# Mutations in a nanobody modelled against a Moraxellaceae JAB domain-containing protein

The target is a JAB domain-containing protein from Moraxellaceae.

Target sequence: MIKHIFTFDNLSPIKNILIEDIVIKYMRQYQQIEKGLPEACGILMGEKRGINQEYLILKHISMPQHSDIRQPYYYHRQTKGHQEILNHYHKLTNGTIQYMGEWHTHPQKIAKPSLTDYIAWLQTCKYFSNVVLIFYIVGNEQDWIGIQMNERIFEPIEYELES

Starting nanobody, numbered sequentially along the chain: QVQLQESGGGVVGPGGSLRLACAFSGRTFSINLMAWFRQTPGEERDFVAAIESDGSEISYGDFVEGRFTITRDNAKNTVNLQMNFLKPEDTADYYCAAGRFTPNRVKFDYWGQGTQVTVSS

Predicted structure:
């Protein structure tokens, strides 16, 4: 099983994020390669490990749901379909799988957060005070990943693939 | 220190228009982002619109649906919100906000006192 490993420096509340390759492949199904494709988004789900919960493991995502409002600059998702998916995995794993953050797509080759993304993430983090959330942006050639706790954003300093 | 003062609120019928203004002064060289938020009693502040200080990027909340336009007038040190086709759902206190955006931190450090917009028949 191929794993994507992101490493953060000692200023970050998190040491590593591990993402199973299948998770990234599911998100890339929604790449905005063709003109006119809407932004796709969903939630990230996984586990926290380690004595200080410093290791994050992404195992599942939700896909865009029928009830979602998908527009080029709309960030706030309808919760109905996504919450039901989260509840399903949470029950199956006896609470081991939990909400870890959100993902969406950009039409650019190299994904970067927009002004709209930063504002939406700040508002999301207000509901999760002092909780670390993962944000993942799918680009057409290069993705972007970061974590946020309150107003502070951290990006990984290293990336590697492990088999 | 940055001071923000909103004006232009009031009462208007459905489908009407209002123009809000935010005058800003003080140590404004440290600010690169201005925004409007709104709040109804018992709810969190909701994002309306934002503009970078150089005008290079603008963002709108989803509910705006093309009805509002944010602009900046550097000669007057104001940020304006033109609100058209107003609906009863737009009734709220509207707040001007300003802050410093960096790759590691997004925070609105300064807030005005708010101006009430009421849309009623």
């Amino acid at each position: 099983m191929i794993k994507h490993i992101f490493t953060f420096d000692n200023l970050s509340p998190i040491k590593n994020i591990l993402i199973e390759d299948i998770v990234i492949k599911y998100m890339r199904q929604y790449q905005q390669i063709e003109k006119g494709l809407p932004e796709a988004c969903g939630i990230l789900m996984g586990e926290k490990r380690g004595i200080n919960q410093e290791y994050l493991i992404l195992k599942h995502i939700s896909m865009p749901q029928h009830s979602d409002i998908r527009q080029p600059y709309y960030y706030h998702r309808q919760t109905k379909g996504h919450q039901e998916i989260l509840n399903h995995y949470h029950k199956l794993t006896n609470g081991t799988i939990q909400y870890m953050g959100e993902w969406h797509t950009h039409p650019q080759k190299i994904a970067k957060p927009s002004l709209t993304d930063y504002i939406a993430w700040l508002q999301t983090c207000k509901y999760f005070s002092n909780v670390v959330l993962i944000f993942y942006i799918v680009g057409n050639e290069q993705d972007w990943i970061g974590i946020q706790m309150n107003e502070r954003i951290f990006e990984p300093i290293e990336y590697e693939l492990e088999s | 220190q940055v001071q923000l003062q909103e004006s232009g609120g009031g009462v208007v019928g459905p489908g009407g228009s209002l123009r809000l203004a935010c005058a800003f002064s003080g140590r404004t060289f440290s600010i690169n982002l201005m925004a409007w938020f709104r709040q109804t009693p018992g709810e969190e502040r909701d994002f309306v619109a934002a503009i970078e200080s150089d005008g290079s990027e603008i963002s709108y909340g989803d509910f705006v649906e093309g009805r509002f336009t944010i602009t900046r007038d550097n000669a007057k040190n104001t940020v304006n919100l033109q609100m058209n086709f107003l609906k009863p759902e737009d009734t709220a206190d509207y707040y001007c906000a300003a802050g410093r955006f960096t790759p590691n931190r997004v925070k609105f450090d300064y807030w005005g006192q708010g101006t009430q917009v009421t849309v009623s028949s």

All structures, and all judgements of whether a mutation helps, harms or preserves binding, are computed rather than measured.

## 1. Val106 in CDR3

With phenylalanine in place of Val106, binding would probably be about the same. Valine rests against Tyr118 and Leu122 on a target helix. The ring also reaches target Leu115 and Ile119, and its backbone hydrogen-bonds to that of target Glu151. These extra contacts bring no clear gain, and the starting design remains the incumbent, the best so far.

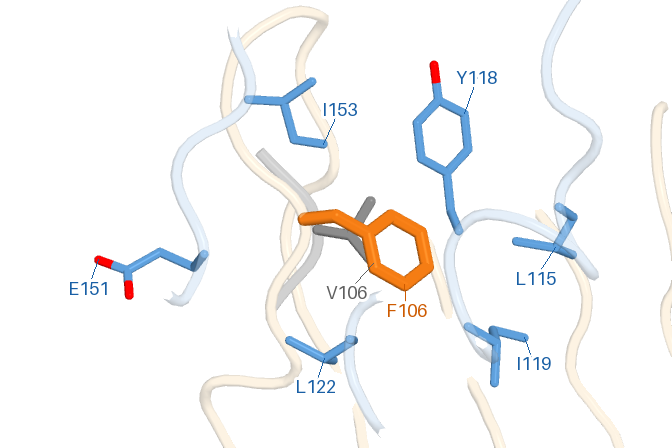
Phenylalanine (orange) in place of Val106 (gray), with target residues in blue, including Leu115, Tyr118, Ile119 and Leu122. These views use one predicted model apiece and draw its polar contacts as dashes; the description keeps to bonds found in a majority of the models.

## 2. Val106 in CDR3

With tyrosine in place of Val106, the complex is predicted to be less stable. Tyrosine keeps target Tyr118 and gains Ile153 and the backbone bond to Glu151, but gives up Leu122. Binder Phe101 also loses target Tyr118. The hydroxyl may suit this nonpolar surface poorly, and valine stays.

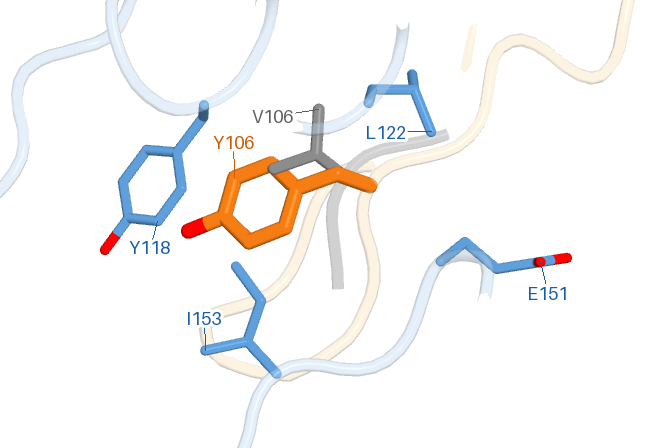
Tyrosine in place of Val106, with target Tyr118, Leu122, Glu151 and Ile153.

## 3. Arg105 in CDR3

Introducing leucine in place of Arg105 increases predicted affinity. Arginine only grazes Glu151 in a target loop, despite their opposite charges. Leucine settles against it, plausibly along the nonpolar part of the glutamate, and binder Asn104 gains a hydrogen bond to the backbone of target Ile153. This variant becomes the incumbent.

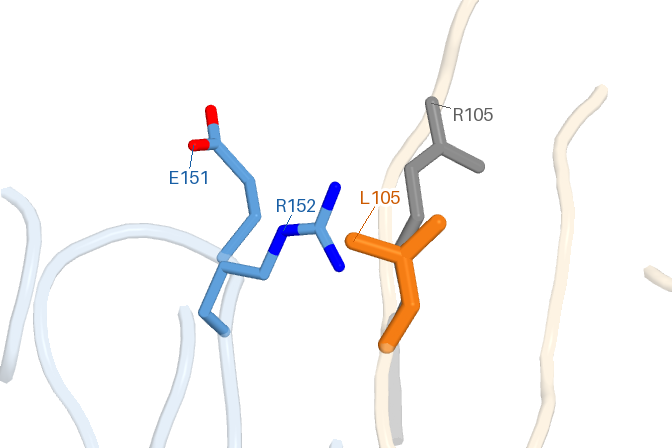
Leucine in place of Arg105, with target Glu151 and Arg152.

## 4. Pro103 in CDR3

The variant with lysine in place of Pro103 is predicted to outperform the incumbent. Proline lightly brushes target Tyr118, Ile153 and Glu155, and lysine brushes only Ile153. Binder Val106, however, now meets target Ile153, so the benefit may come indirectly from how the loop sits. Lys103 is carried forward.

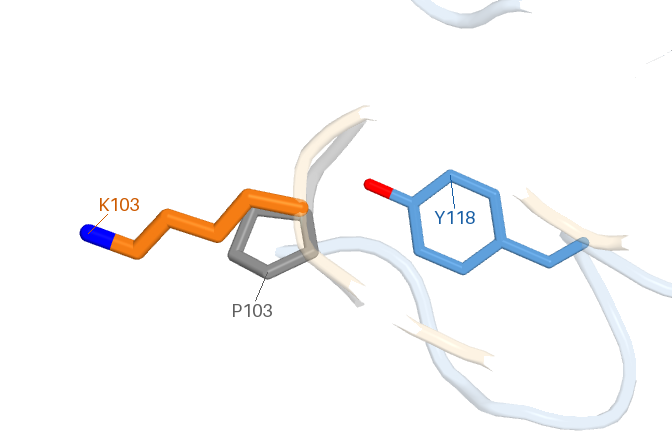
Lysine in place of Pro103, with target Tyr118.

## 5. Ser59 in CDR2

With glycine in place of Ser59, binding would probably improve. Serine lies against target Leu115 and Thr116 and hydrogen-bonds to the latter, whereas glycine hardly reaches either. New hydrogen bonds run from the backbones of binder Tyr60 and Arg45 to target Thr116 and Gln123, respectively. Removing the side chain may let the helix approach more closely. Gly59 joins the incumbent.

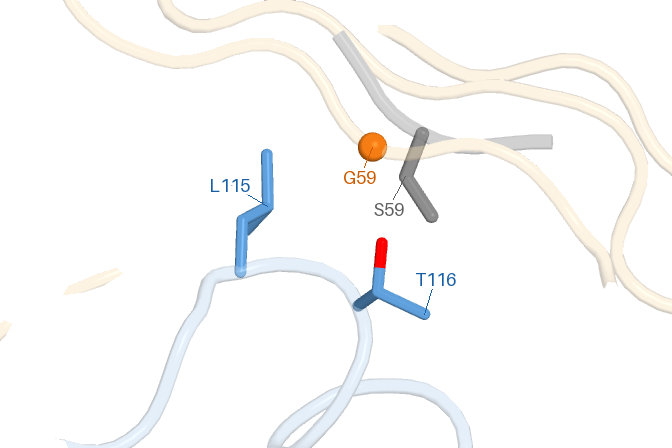
Glycine in place of Ser59, with target Leu115 and Thr116.

## 6. Thr102 in CDR3

With leucine in place of Thr102, the modelled complex is less stable. Threonine skims target Ile153, while leucine finds no lasting partner, and binder Glu57 loses its hydrogen bond to the backbone of target Leu115. The added nonpolar bulk apparently has nothing to cover. Threonine is retained.

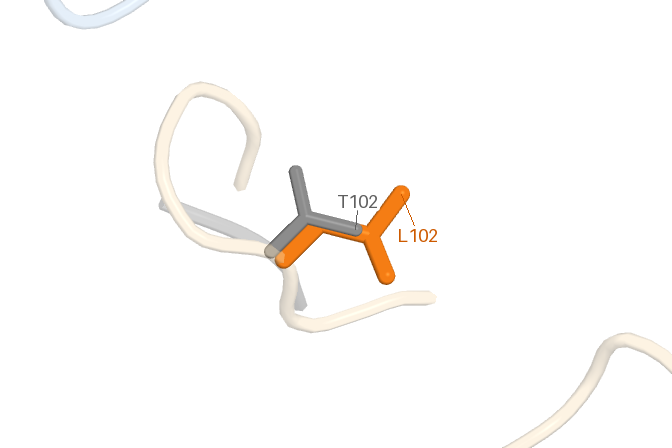
Leucine in place of Thr102, with no target residue near enough to be drawn.

## 7. Val106 in CDR3

Introducing phenylalanine in place of Val106, now alongside Gly59, Lys103 and Leu105, increases predicted affinity. Here valine contacts target Leu122 and Ile153 and already has the backbone bond to Glu151. Phenylalanine keeps these and adds Leu115, Tyr118 and Ile119, bridging the target's helix and strand. Binder Phe101 also reaches target Ile153, and binder Asn104 recovers its additional bond to that residue, which had lapsed. Binder Glu57 loses its bond to target Leu115.

The same mutation was neutral in variant 1, where the ring did not engage Ile153. The intervening mutations may have positioned it better, although none can be singled out. This variant becomes the incumbent.

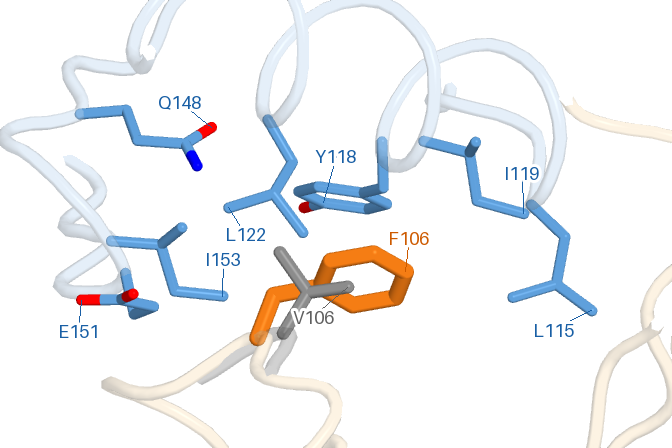
Phenylalanine in place of Val106, with target Leu115, Tyr118, Ile119, Leu122, Glu151 and Ile153.

## 8. Gly59 in CDR2

The variant with leucine in place of Gly59 is predicted to perform far worse than the incumbent. Glycine sits at the edge of contact with target Leu115 and Thr116. With leucine, no reliable binding arrangement emerges, so its contacts cannot be interpreted. Together with the serine result, this suggests little room beside the helix. Glycine stays.

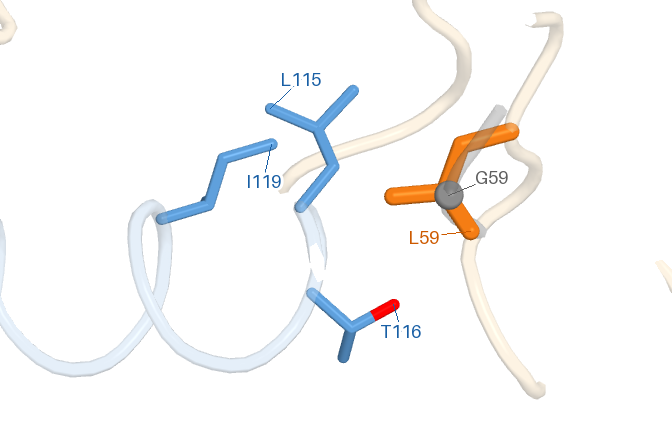
Leucine in place of Gly59, with target Leu115, Thr116 and Ile119.

## 9. Phe101 in CDR3

With tyrosine in place of Phe101, binding would probably be severely compromised. Both rings contact target Leu115 and Tyr118, but tyrosine loses Ile153. Binder Phe106 also loses target Ile153, and framework Phe37 loses target Ile119. Binder Glu57 regains its bond to target Leu115 and meets Ser114, without rescuing the variant. The hydroxyl may unsettle a closely fitted nonpolar cluster, and Phe101 is kept.

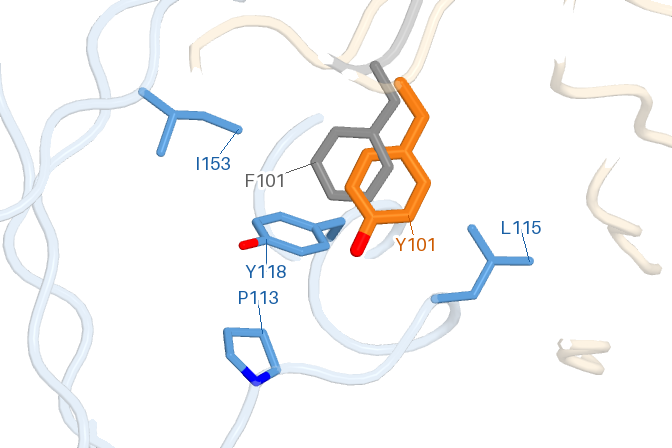
Tyrosine in place of Phe101, with target Pro113, Leu115, Tyr118 and Ile153.

## 10. Asn104 in CDR3

With serine in place of Asn104, the complex is predicted to be much less stable. Serine preserves the backbone-to-backbone hydrogen bond with target Ile153 but lacks asparagine's additional bond to that backbone. Binder Phe101 and Phe106 both lose Ile153 as well. The longer amide side chain may help fasten CDR3 to the strand, and the incumbent stands.

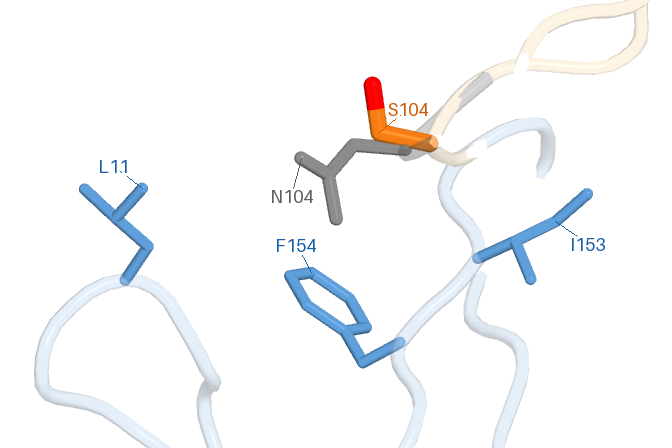
Serine in place of Asn104, with target Leu11, Ile153 and Phe154.

## 11. Lys107 in CDR3

Introducing glutamine in place of Lys107 sharply decreases predicted affinity. Both side chains lie against target Glu151, but binder Phe37 loses target Ile119, and binder Phe101 and Phe106 lose target Ile153. Positive charge near the glutamate may help hold the loop, although no salt bridge is evident. Lysine stays.

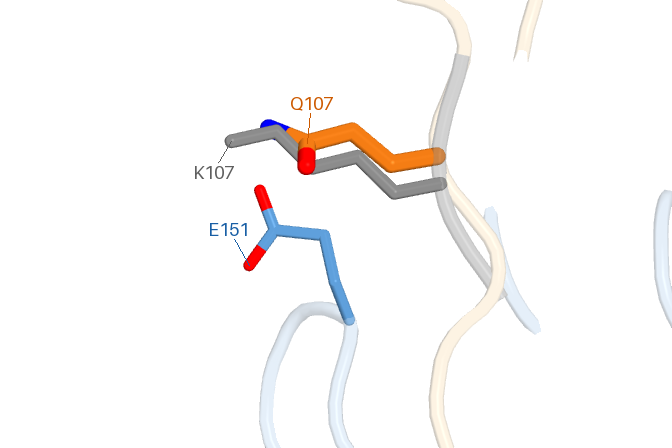
Glutamine in place of Lys107, with target Glu151.

## 12. Phe108 in CDR3

The variant with tyrosine in place of Phe108 is predicted to fall far below the incumbent. Phenylalanine covers target Ile119 and Leu122, whereas tyrosine holds only Leu122. Binder Phe37 also parts from Ile119, and binder Phe101 and Phe106 from target Ile153. A hydroxyl again seems poorly accommodated against the hydrophobic helix face, and Phe108 is retained.

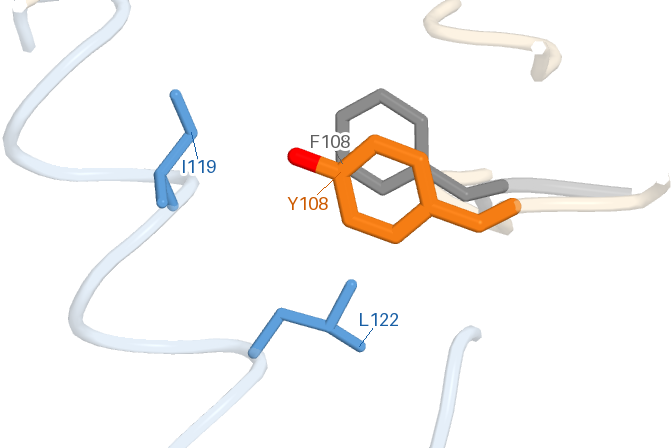
Tyrosine in place of Phe108, with target Ile119 and Leu122.

## 13. Leu105 in CDR3

With glutamine in place of Leu105, binding would probably be much weaker. Like the original arginine, glutamine makes only glancing contact with target Glu151. Binder Asn104 loses its additional bond to target Ile153 and binder Phe106 its contact there, although binder Glu57 regains its bond to target Leu115. A flexible polar side chain may support the loop less well than leucine, which stays.

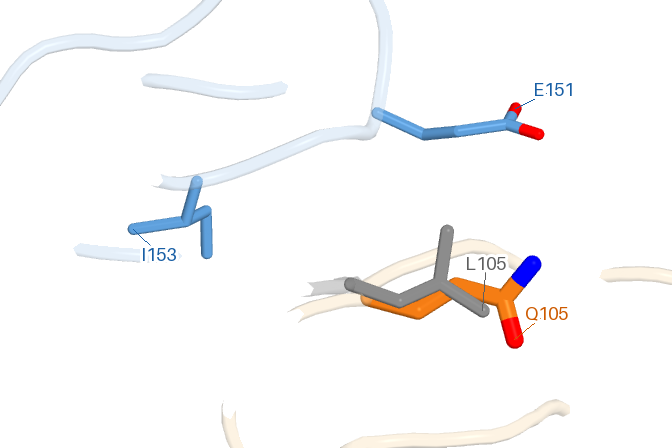
Glutamine in place of Leu105, with target Glu151 and Ile153.

## 14. Lys103 in CDR3

With phenylalanine in place of Lys103, the modelled complex is far less stable. Either residue only brushes target Ile153, so direct contacts do not explain the difference. Binder Leu105 gains target Arg152, but binder Phe101 and Phe106 lose target Ile153, and Asn104 loses its additional bond there. As with proline, the effect may act through loop shape. Lysine is kept.

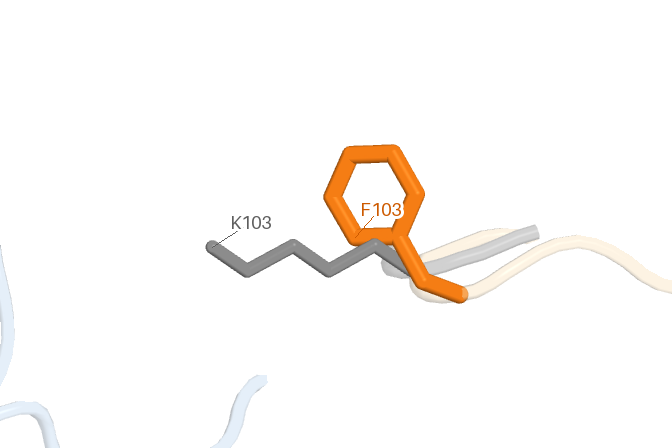
Phenylalanine in place of Lys103, with no target residue near enough to be drawn.

## 15. Leu105 in CDR3

Introducing isoleucine in place of Leu105 greatly decreases predicted affinity. Isoleucine still rests against target Glu151, yet the contacts of binder Phe101 and Phe106 with target Ile153 disappear, as does the additional Asn104 bond. Hydrophobicity alone thus seems insufficient, and branching next to the backbone may distort the loop. The incumbent is unchanged.

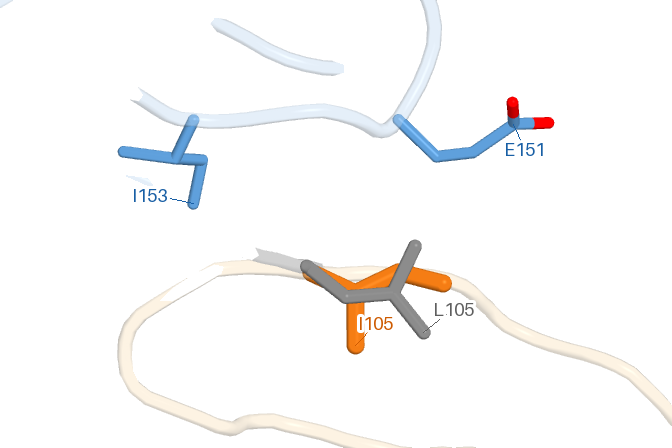
Isoleucine in place of Leu105, with target Glu151 and Ile153.

## The final design and what the target favors

The best design is variant 7, carrying Gly59, Lys103, Leu105 and Phe106. It is predicted to bind far better than the starting nanobody, with a confidently modelled interface.

Final sequence: QVQLQESGGGVVGPGGSLRLACAFSGRTFSINLMAWFRQTPGEERDFVAAIESDGSEIGYGDFVEGRFTITRDNAKNTVNLQMNFLKPEDTADYYCAAGRFTKNLFKFDYWGQGTQVTVSS

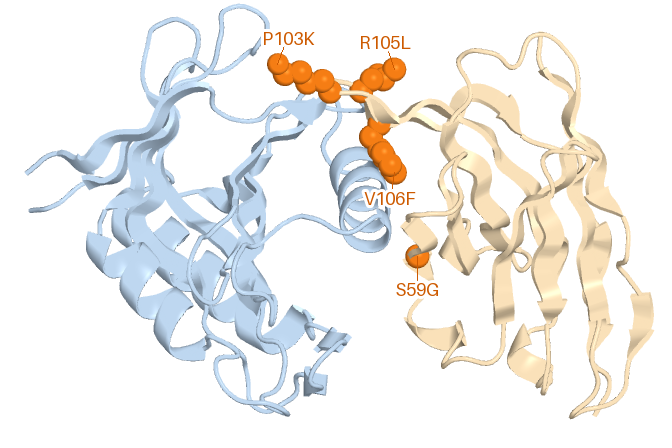
The final complex, with the target in pale blue, the binder in pale orange and the side chains that differ from the start as orange spheres.

The predictions favor nonpolar cover for the target helix at Leu115, Tyr118, Ile119 and Leu122. Binder Phe101, Phe106 and Phe108 supply much of it, supported by Leu33, Phe37 and Phe47. Glycine is preferred at binder position 59, probably because it leaves room for the helix.

They also favor a simultaneous hold on target Ile153, through the rings of binder Phe101 and Phe106 and the hydrogen bonds of Asn104. Beside target Glu151, the binder does best with leucine at 105, a backbone hydrogen bond from 106 and lysine at 107. Lysine is also preferred at 103, despite little direct contact.

The predictions argue against tyrosine at binder positions 101, 106 and 108, leucine at 59 or 102, and phenylalanine at 103. Even conservative changes at 104, 105 and 107 fare poorly, each accompanied by a looser hold on target Ile153.